# Mutating a nanobody against an ABM domain-containing protein

The target is an ABM domain-containing protein from Planctomycetota: MSVLSVFHIEVHPEQEKAFVADVLATFPIAQKQKGLKGAKAYVPVGEKYKYLLITEWESEKDIKNWMENPDHKKVIAKAGKYVKDHCIKRYSPK

The starting nanobody, numbered sequentially along its chain: QVQLVESGGGLVQAGGSLRLSCTASGYIDSIIRMAWYRQAPGKERELVAAISSDGSTDYADSVKGRFTISRDNTKNTVSLQMDSLKPEDTAVYYCNALAVLGSRILLEMFWGQGTQVTVSS

This is the structural model for those sequences.
């Protein structure tokens, strides 16, 4: 069953360039991961320093494997410096 | 509006060669990575080869030494040279691109419609 991961992030203004660089480096790594169906990164209308990251996966197991990927974990370990606030939700079709 | 257009598929005998091409059109700020995937009947879609903007490449083990991915940066075109083809290479081949867009979309992944490759024994 396909799964959509929706990740809302607010970043510190002084860290925005570093955050964007990490997003651009992380998505090609995700592209190699088994089960990735789609990926998008957006910014909210009329708001600054906030990002919406959307990935679609073949299964929840594929997301779990992605979260355990060592290269992805390295990026996550740096995220504490960038992120002021965040929210992540997972969705599946009914 | 970004569009990926594949060409070069067809029917070939085992041991033969084909060259696939894929061109990305529409507004793109830059392309981070282009790839070829394939899907045979009854099987999951699998990565065949990919090339990143820095020129680095990845290949599935089953095609190493037989397939070569290359990119023409001036035309946003990726090619897959497929040599020593086997019946097991028969599949629909899909172009895939991860691109940075200059509008409200910072980054998006795109798929082509696919091109059939059939290798007869």
């Amino acid at each position: 069953m396909s799964v959509l991961s929706v990740f809302h992030i607010e970043v510190h203004p002084e860290q925005e360039k570093a955050f964007v660089a990490d997003v651009l480096a992380t998505f090609p790594i995700a592209q190699k991961q088994k089960g990735l169906k789609g990926a998008k990164a957006y910014v909210p209308v009329g708001e600054k320093y906030k990002y919406l990251l959307i990935t679609e996966w073949e299964s929840e197991k594929d997301i779990k494997n992605w979260m355990e990927n060592p290269d992805h974990k390295k990026v996550i370990a740096k995220a504490g410096k960038y992120v002021k606030d965040h929210c992540i939700k997972r969705y599946s079709p009914k | 509006q970004v569009q990926l257009v594949e060409s070069g598929g067809g029917l070939v005998q085992a041991g033969g060669s084909l060259r696939l091409s894929c061109t990305a059109s529409g507004y793109i700020d830059s392309i981070i990575r282009m790839a070829w995937y394939r899907q045979a009947p009854g099987k999951e879609r699998e990565l065949v080869a990919a090339i990143s903007s820095d020129g680095s490449t990845d290949y599935a083990d089953s095609v190493k030494g037989r397939f070569t991915i290359s990119r023409d940066n001036t035309k946003n075109t990726v090619s897959l040279q497929m040599d020593s083809l086997k019946p097991e290479d028969t599949a629909v081949y899909y172009c895939n691109a991860l691109a940075v867009l200059g509008s409200r979309i910072l980054l998006e992944m795109f798929w082509g419609q696919g091109t059939q490759v059939t290798v007869s024994s």

All structures and binding changes here are computational predictions, not experimental observations.

## Leucine 106 to histidine, glutamate 108 to phenylalanine

The complex carrying leucine 106 to histidine and glutamate 108 to phenylalanine is predicted to be far weaker than the starting one. In the binder's CDR3, Leu106 originally rests against target Ala41 and Tyr51, and Glu108 against target Lys40. The variant cannot be placed reliably. A polar ring may suit the first site poorly, but either mutation could be responsible.

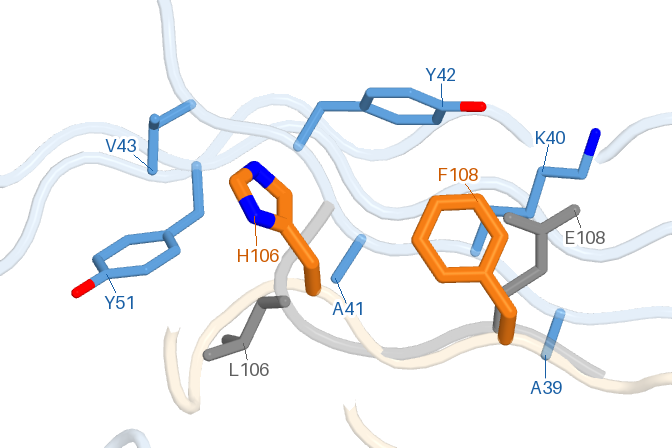
Leucine 106 to histidine and glutamate 108 to phenylalanine near target Lys40, Ala41 and Tyr51, with old side chains gray, new ones orange and target residues blue. The close-ups each come from a single predicted structure, whose polar contacts are dashed; the text counts only contacts that most of the models share.

## Asparagine 96 to arginine

With asparagine 96 to arginine, predicted binding weakens sharply. CDR3's Asn96 hydrogen-bonds to target Gln31, whereas the arginine design finds no convincing position. Arginine may be too long here, and its charge unwelcome on a lysine-rich surface.

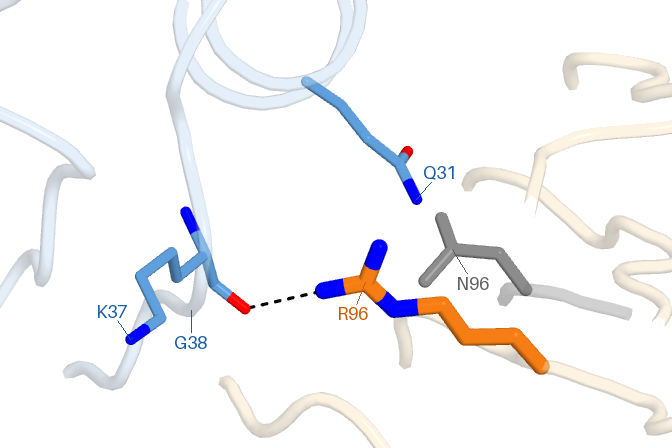
Asparagine 96 to arginine near target Gln31, Lys37 and Gly38.

## Leucine 98 to aspartate

The sequence containing leucine 98 to aspartate is expected to bind much more loosely. Leu98, in CDR3, covers Phe27 and Pro28 on a target helix. No dependable complex emerges with aspartate, probably because burying a charge against nonpolar rings is costly.

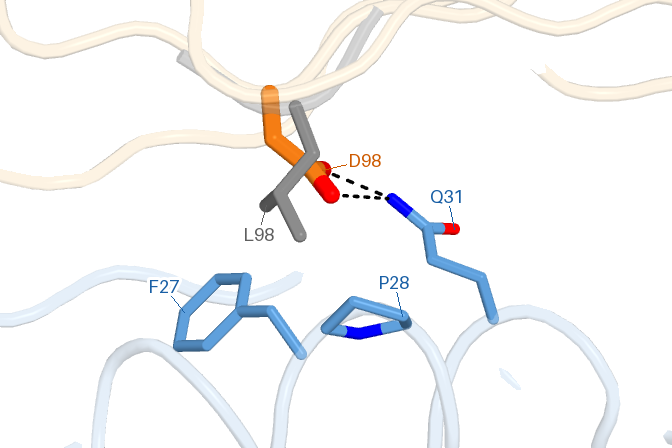
Leucine 98 to aspartate beside target Phe27, Pro28 and Gln31.

## Isoleucine 105 to leucine, glutamate 108 to tyrosine

Pairing isoleucine 105 to leucine with glutamate 108 to tyrosine appears highly detrimental to modelled binding. The original CDR3 residues touch target Tyr42 and Lys40, respectively, while the variant's placement is uncertain. Removing an acid beside a lysine could hurt, though neither mutation is tested alone.

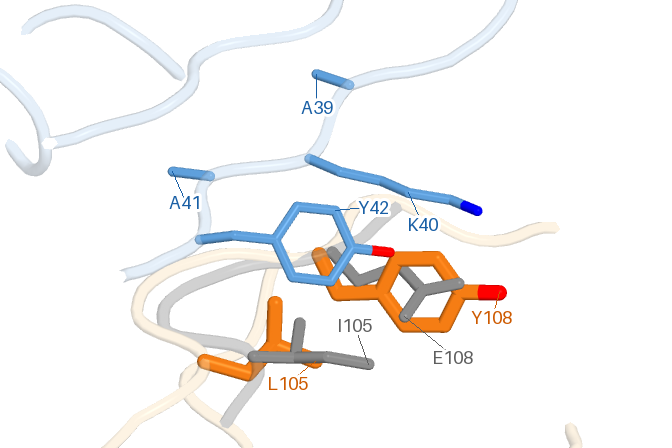
Isoleucine 105 to leucine and glutamate 108 to tyrosine near target Lys40 and Tyr42.

## Isoleucine 32 to leucine

Isoleucine 32 to leucine improves predicted affinity. In CDR1, Ile32 only grazes target Leu24 and Pro28, whereas leucine settles against Leu24. Branching farther from the backbone seems to give it better reach, outweighing a lost hydrogen bond from binder Arg104 to the backbone of target Val43. This design becomes the parent sequence.

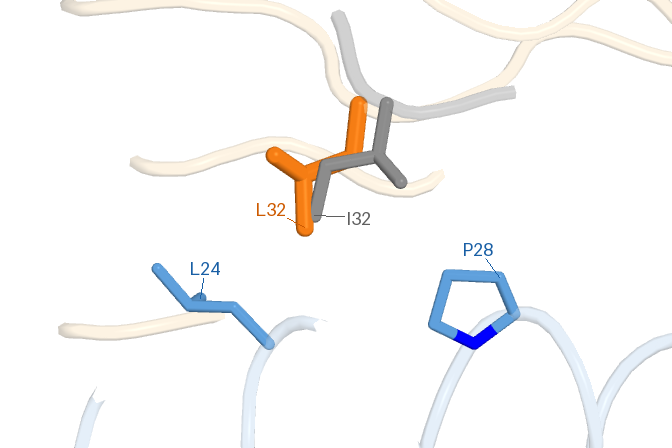
Isoleucine 32 to leucine beside target Leu24 and Pro28.

## Leucine 32 to methionine, leucine 106 to valine

With leucine 32 to methionine and leucine 106 to valine installed, expect a far inferior binder. In the parent sequence, Leu32 meets target Leu24, and Leu106 nestles among target Val20, Leu24, Ala41 and Tyr51. The variant has no trustworthy binding mode. Valine may underfill that hydrophobic site, although methionine could also contribute.

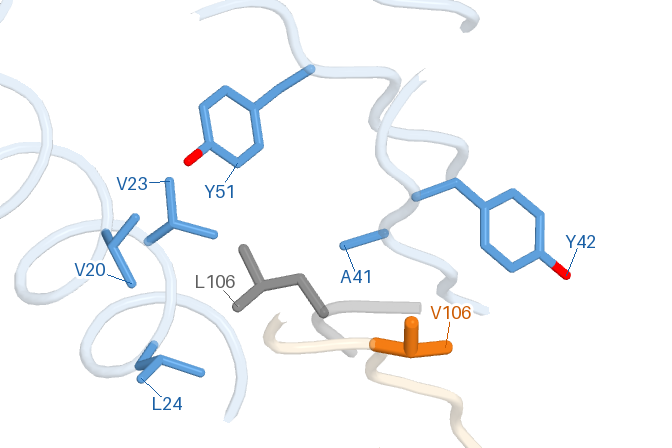
Leucine 106 to valine among target Val20, Leu24, Ala41 and Tyr51.

## Aspartate 58 to tryptophan, leucine 98 to tryptophan

The modelled complex with aspartate 58 to tryptophan and leucine 98 to tryptophan is much weaker than that of the parent sequence. CDR2's Asp58 forms a salt bridge with target Lys32, which tryptophan cannot do, and a double ring at binder position 98 may crowd target Phe27 and Pro28. Without a credible structure, both explanations are tentative.

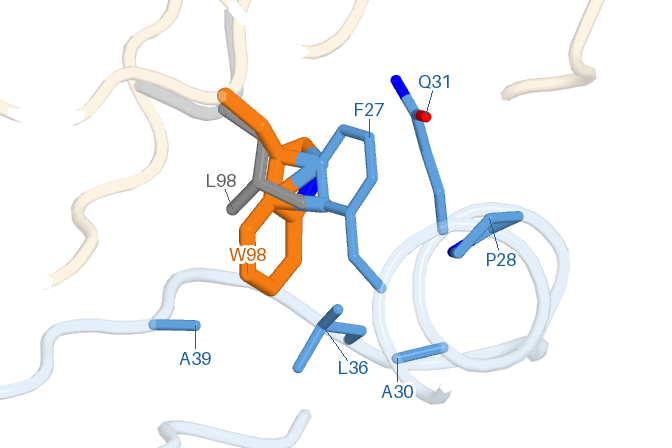
Leucine 98 to tryptophan near target Phe27, Pro28 and Gln31.

## Aspartate 58 to glutamate, arginine 104 to glycine

With aspartate 58 to glutamate and arginine 104 to glycine, computed binding drops steeply. Glu58 keeps the salt bridge to target Lys32. Gly104, in CDR3, keeps the backbone hydrogen bond to target Val43 but loses arginine's contact with target Val45. Binder Glu108 also loses a hydrogen bond to target Tyr42. Glycine may loosen the loop, but its effect is not isolated.

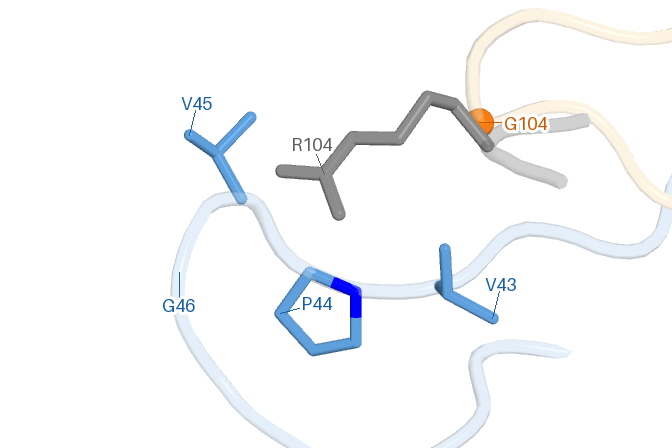
Arginine 104 to glycine beside target Val43, Pro44 and Val45.

## Leucine 32 to valine, isoleucine 105 to glutamine

The sequence containing leucine 32 to valine and isoleucine 105 to glutamine is predicted to bind far more loosely, and its orientation is unresolved. Valine may fall short of target Leu24, which leucine reaches, while glutamine replaces a hydrophobic neighbor of target Tyr42 with a polar one.

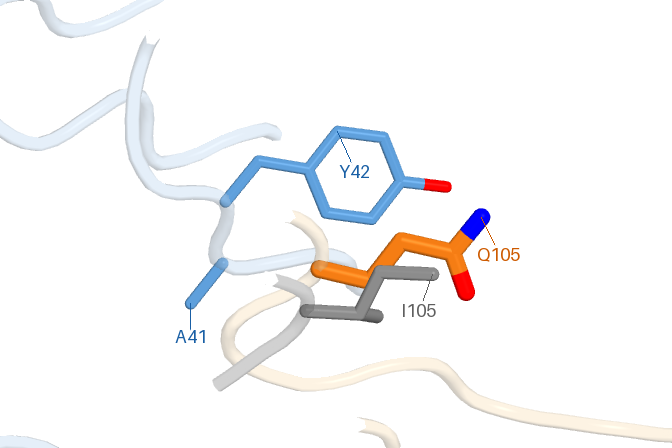
Isoleucine 105 to glutamine near target Ala41 and Tyr42, with the variant laid onto the earlier design's pose.

## Arginine 33 to threonine, isoleucine 105 to valine

Combining arginine 33 to threonine with isoleucine 105 to valine appears beneficial to predicted binding. CDR1's Arg33 touches target Pro28, Gln31 and Lys32 and hydrogen-bonds to Gln31, but puts a positive charge next to that lysine. Thr33 touches only Gln31, and Val105 just brushes target Ala41 and Tyr42. Relief of repulsion could explain a gain despite reduced contact. Both mutations enter the parent sequence.

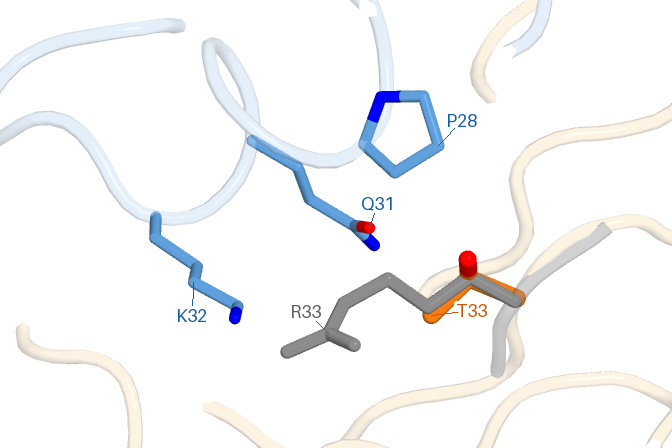
Arginine 33 to threonine beside target Pro28, Gln31 and Lys32.

## Leucine 98 to tyrosine

Leucine 98 to tyrosine greatly weakens computed affinity. Tyrosine still meets target Phe27 but trades Pro28 for Gln31, and binder Thr33 loses its own contact with Gln31. The ring seems to disturb the local fit, and a new salt bridge from binder Glu108 to target Lys40 does not compensate.

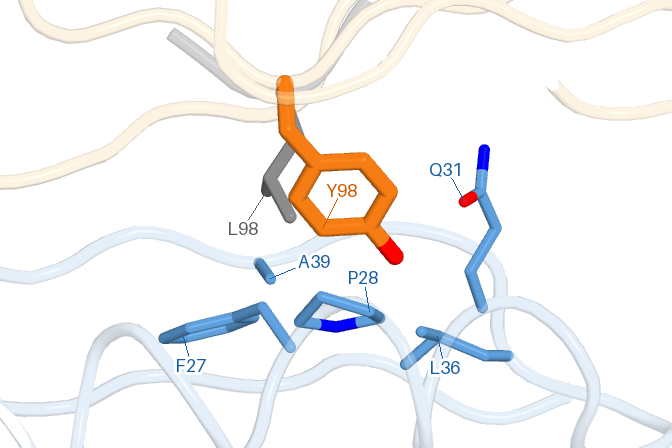
Leucine 98 to tyrosine beside target Phe27, Pro28 and Gln31.

## Arginine 104 to tryptophan, valine 105 to phenylalanine

With arginine 104 to tryptophan and valine 105 to phenylalanine installed, the model gives a much poorer binder. Position 104 swaps target Val43 for Val20, and Phe105 leaves target Ala41 and Tyr42 for Val20, Val43 and Tyr51. These shifts suggest a rearranged CDR3, so the new hydrophobic contacts may come at the price of strain.

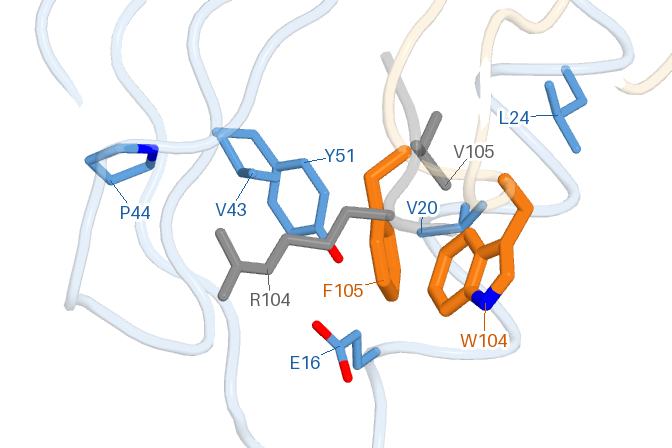
Arginine 104 to tryptophan and valine 105 to phenylalanine near target Val20, Val43 and Tyr51.

## Asparagine 96 to aspartate

The complex with the asparagine 96 to aspartate variant is predicted to be about as tight as that of the parent sequence. The similarly sized aspartate keeps the hydrogen bond to target Gln31 and also rests against it, so the charge seems tolerated. Asn96 stays.

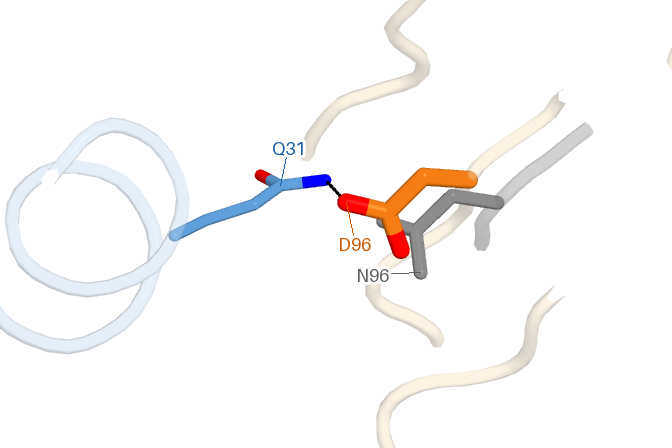
Asparagine 96 to aspartate beside target Gln31.

## Threonine 33 to tyrosine, glutamate 108 to threonine

With threonine 33 to tyrosine and glutamate 108 to threonine, expected binding falls heavily, and no reliable arrangement is found. Tyrosine may be too bulky where Thr33 meets target Gln31. Meanwhile, a short, neutral threonine may not replace Glu108, which lies against target Lys40 and hydrogen-bonds to Tyr42.

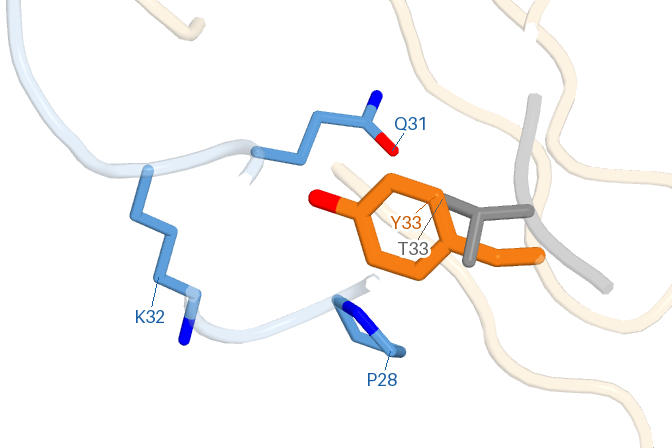
Threonine 33 to tyrosine near target Pro28, Gln31 and Lys32.

## Methionine 109 to leucine

The sequence containing methionine 109 to leucine is predicted to bind more tightly. This CDR3 position keeps its contacts with target Leu36, Gly38 and Ala39 and its backbone hydrogen bond to Ala39, while exchanging Lys37 for Gln31. Binder Thr33 also gains a hydrogen bond to Gln31 involving the backbone. Branched leucine may fit better between the target's helix and strand, and it joins the parent sequence.

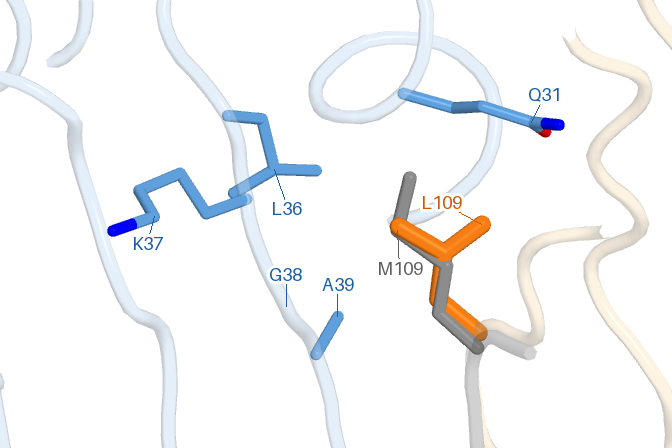
Methionine 109 to leucine among target Gln31, Leu36, Gly38 and Ala39.

## Threonine 33 to arginine

Threonine 33 to arginine appears strongly detrimental to predicted binding. The restored arginine touches target Pro28 and Gln31 but loses threonine's hydrogen bond, and framework Leu47 loses contact with target Lys32. This reversal isolates a preference for threonine in the current parent sequence, plausibly because it is small and neutral.

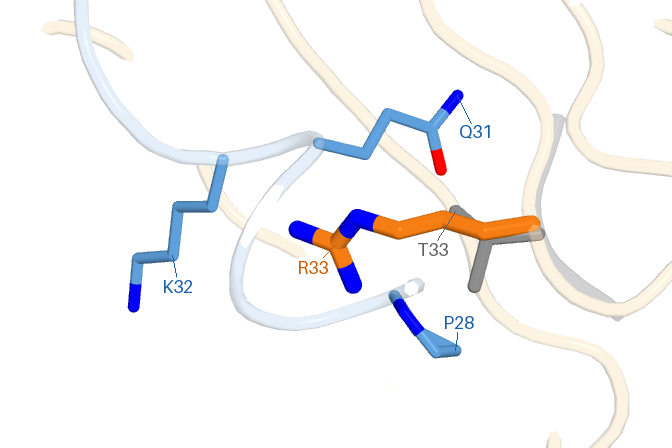
Threonine 33 to arginine beside target Pro28, Gln31 and Lys32.

## Arginine 104 to serine, leucine 107 to tyrosine

Together, arginine 104 to serine and leucine 107 to tyrosine greatly reduce modelled affinity. Both CDR3 positions keep their backbone hydrogen bonds, to target Val43 and Ala41, respectively. Tyr107 adds target Val23 and Leu24 to leucine's contacts with Phe27 and Ala41, but binder Leu32 loses Leu24. The ring may displace that neighbor, though serine could share the blame.

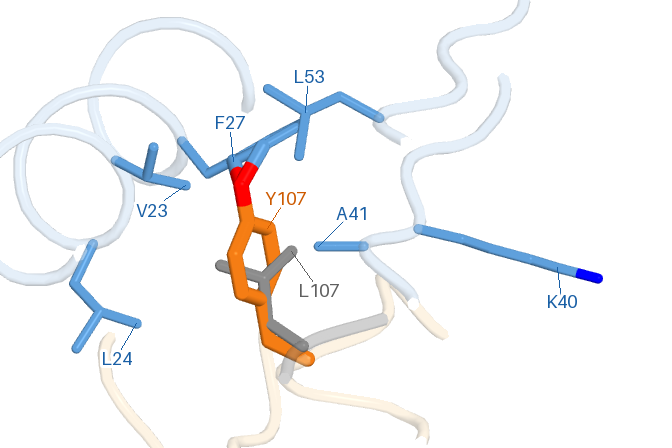
Leucine 107 to tyrosine among target Val23, Leu24, Phe27 and Ala41.

## What this target wants from a binder

The best design carries isoleucine 32 to leucine, arginine 33 to threonine, isoleucine 105 to valine and methionine 109 to leucine. It is predicted to bind far better than the start, with a confidently modelled interface.

Its sequence is: QVQLVESGGGLVQAGGSLRLSCTASGYIDSILTMAWYRQAPGKERELVAAISSDGSTDYADSVKGRFTISRDNTKNTVSLQMDSLKPEDTAVYYCNALAVLGSRVLLELFWGQGTQVTVSS

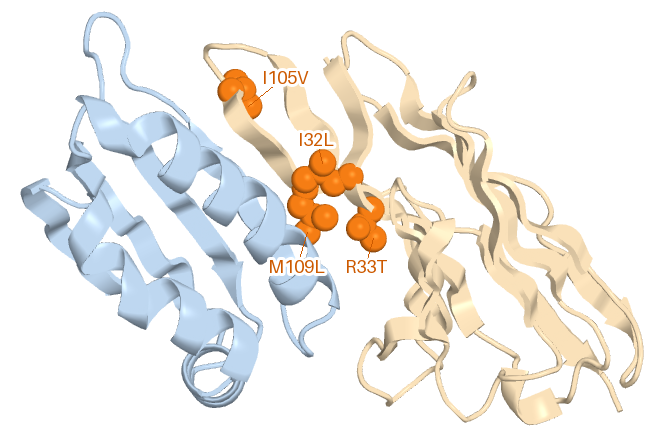
The whole final complex, with the target pale blue, the binder pale orange and side chains that differ from the start as orange spheres.

The predictions favor a CDR3 that runs along the target's strand, with binder positions 104, 106, 107 and 109 pairing through the backbone with target Val43, Ala41 and Ala39. Leucines at binder positions 32, 98, 106, 107 and 109 cover the neighboring hydrophobic surface, including target Leu24, Phe27, Pro28, Leu36 and Tyr51. Valine is accommodated at binder position 105, beside target Tyr42.

Around target Gln31, they favor small polar side chains: threonine at binder position 33, and asparagine or aspartate at 96. The framework contributes too, with Tyr37 and Trp111 hydrogen-bonding to the target backbone, Glu44 pairing with target Lys34, and Leu47 touching target Lys32.

The clearest things to avoid are arginine at binder positions 33 and 96, and aspartate or tyrosine at 98. Every design that introduces an aromatic ring or replaces the binder's Arg104 or Glu108 is also predicted to bind much worse, although nearly all of that evidence comes from paired mutations.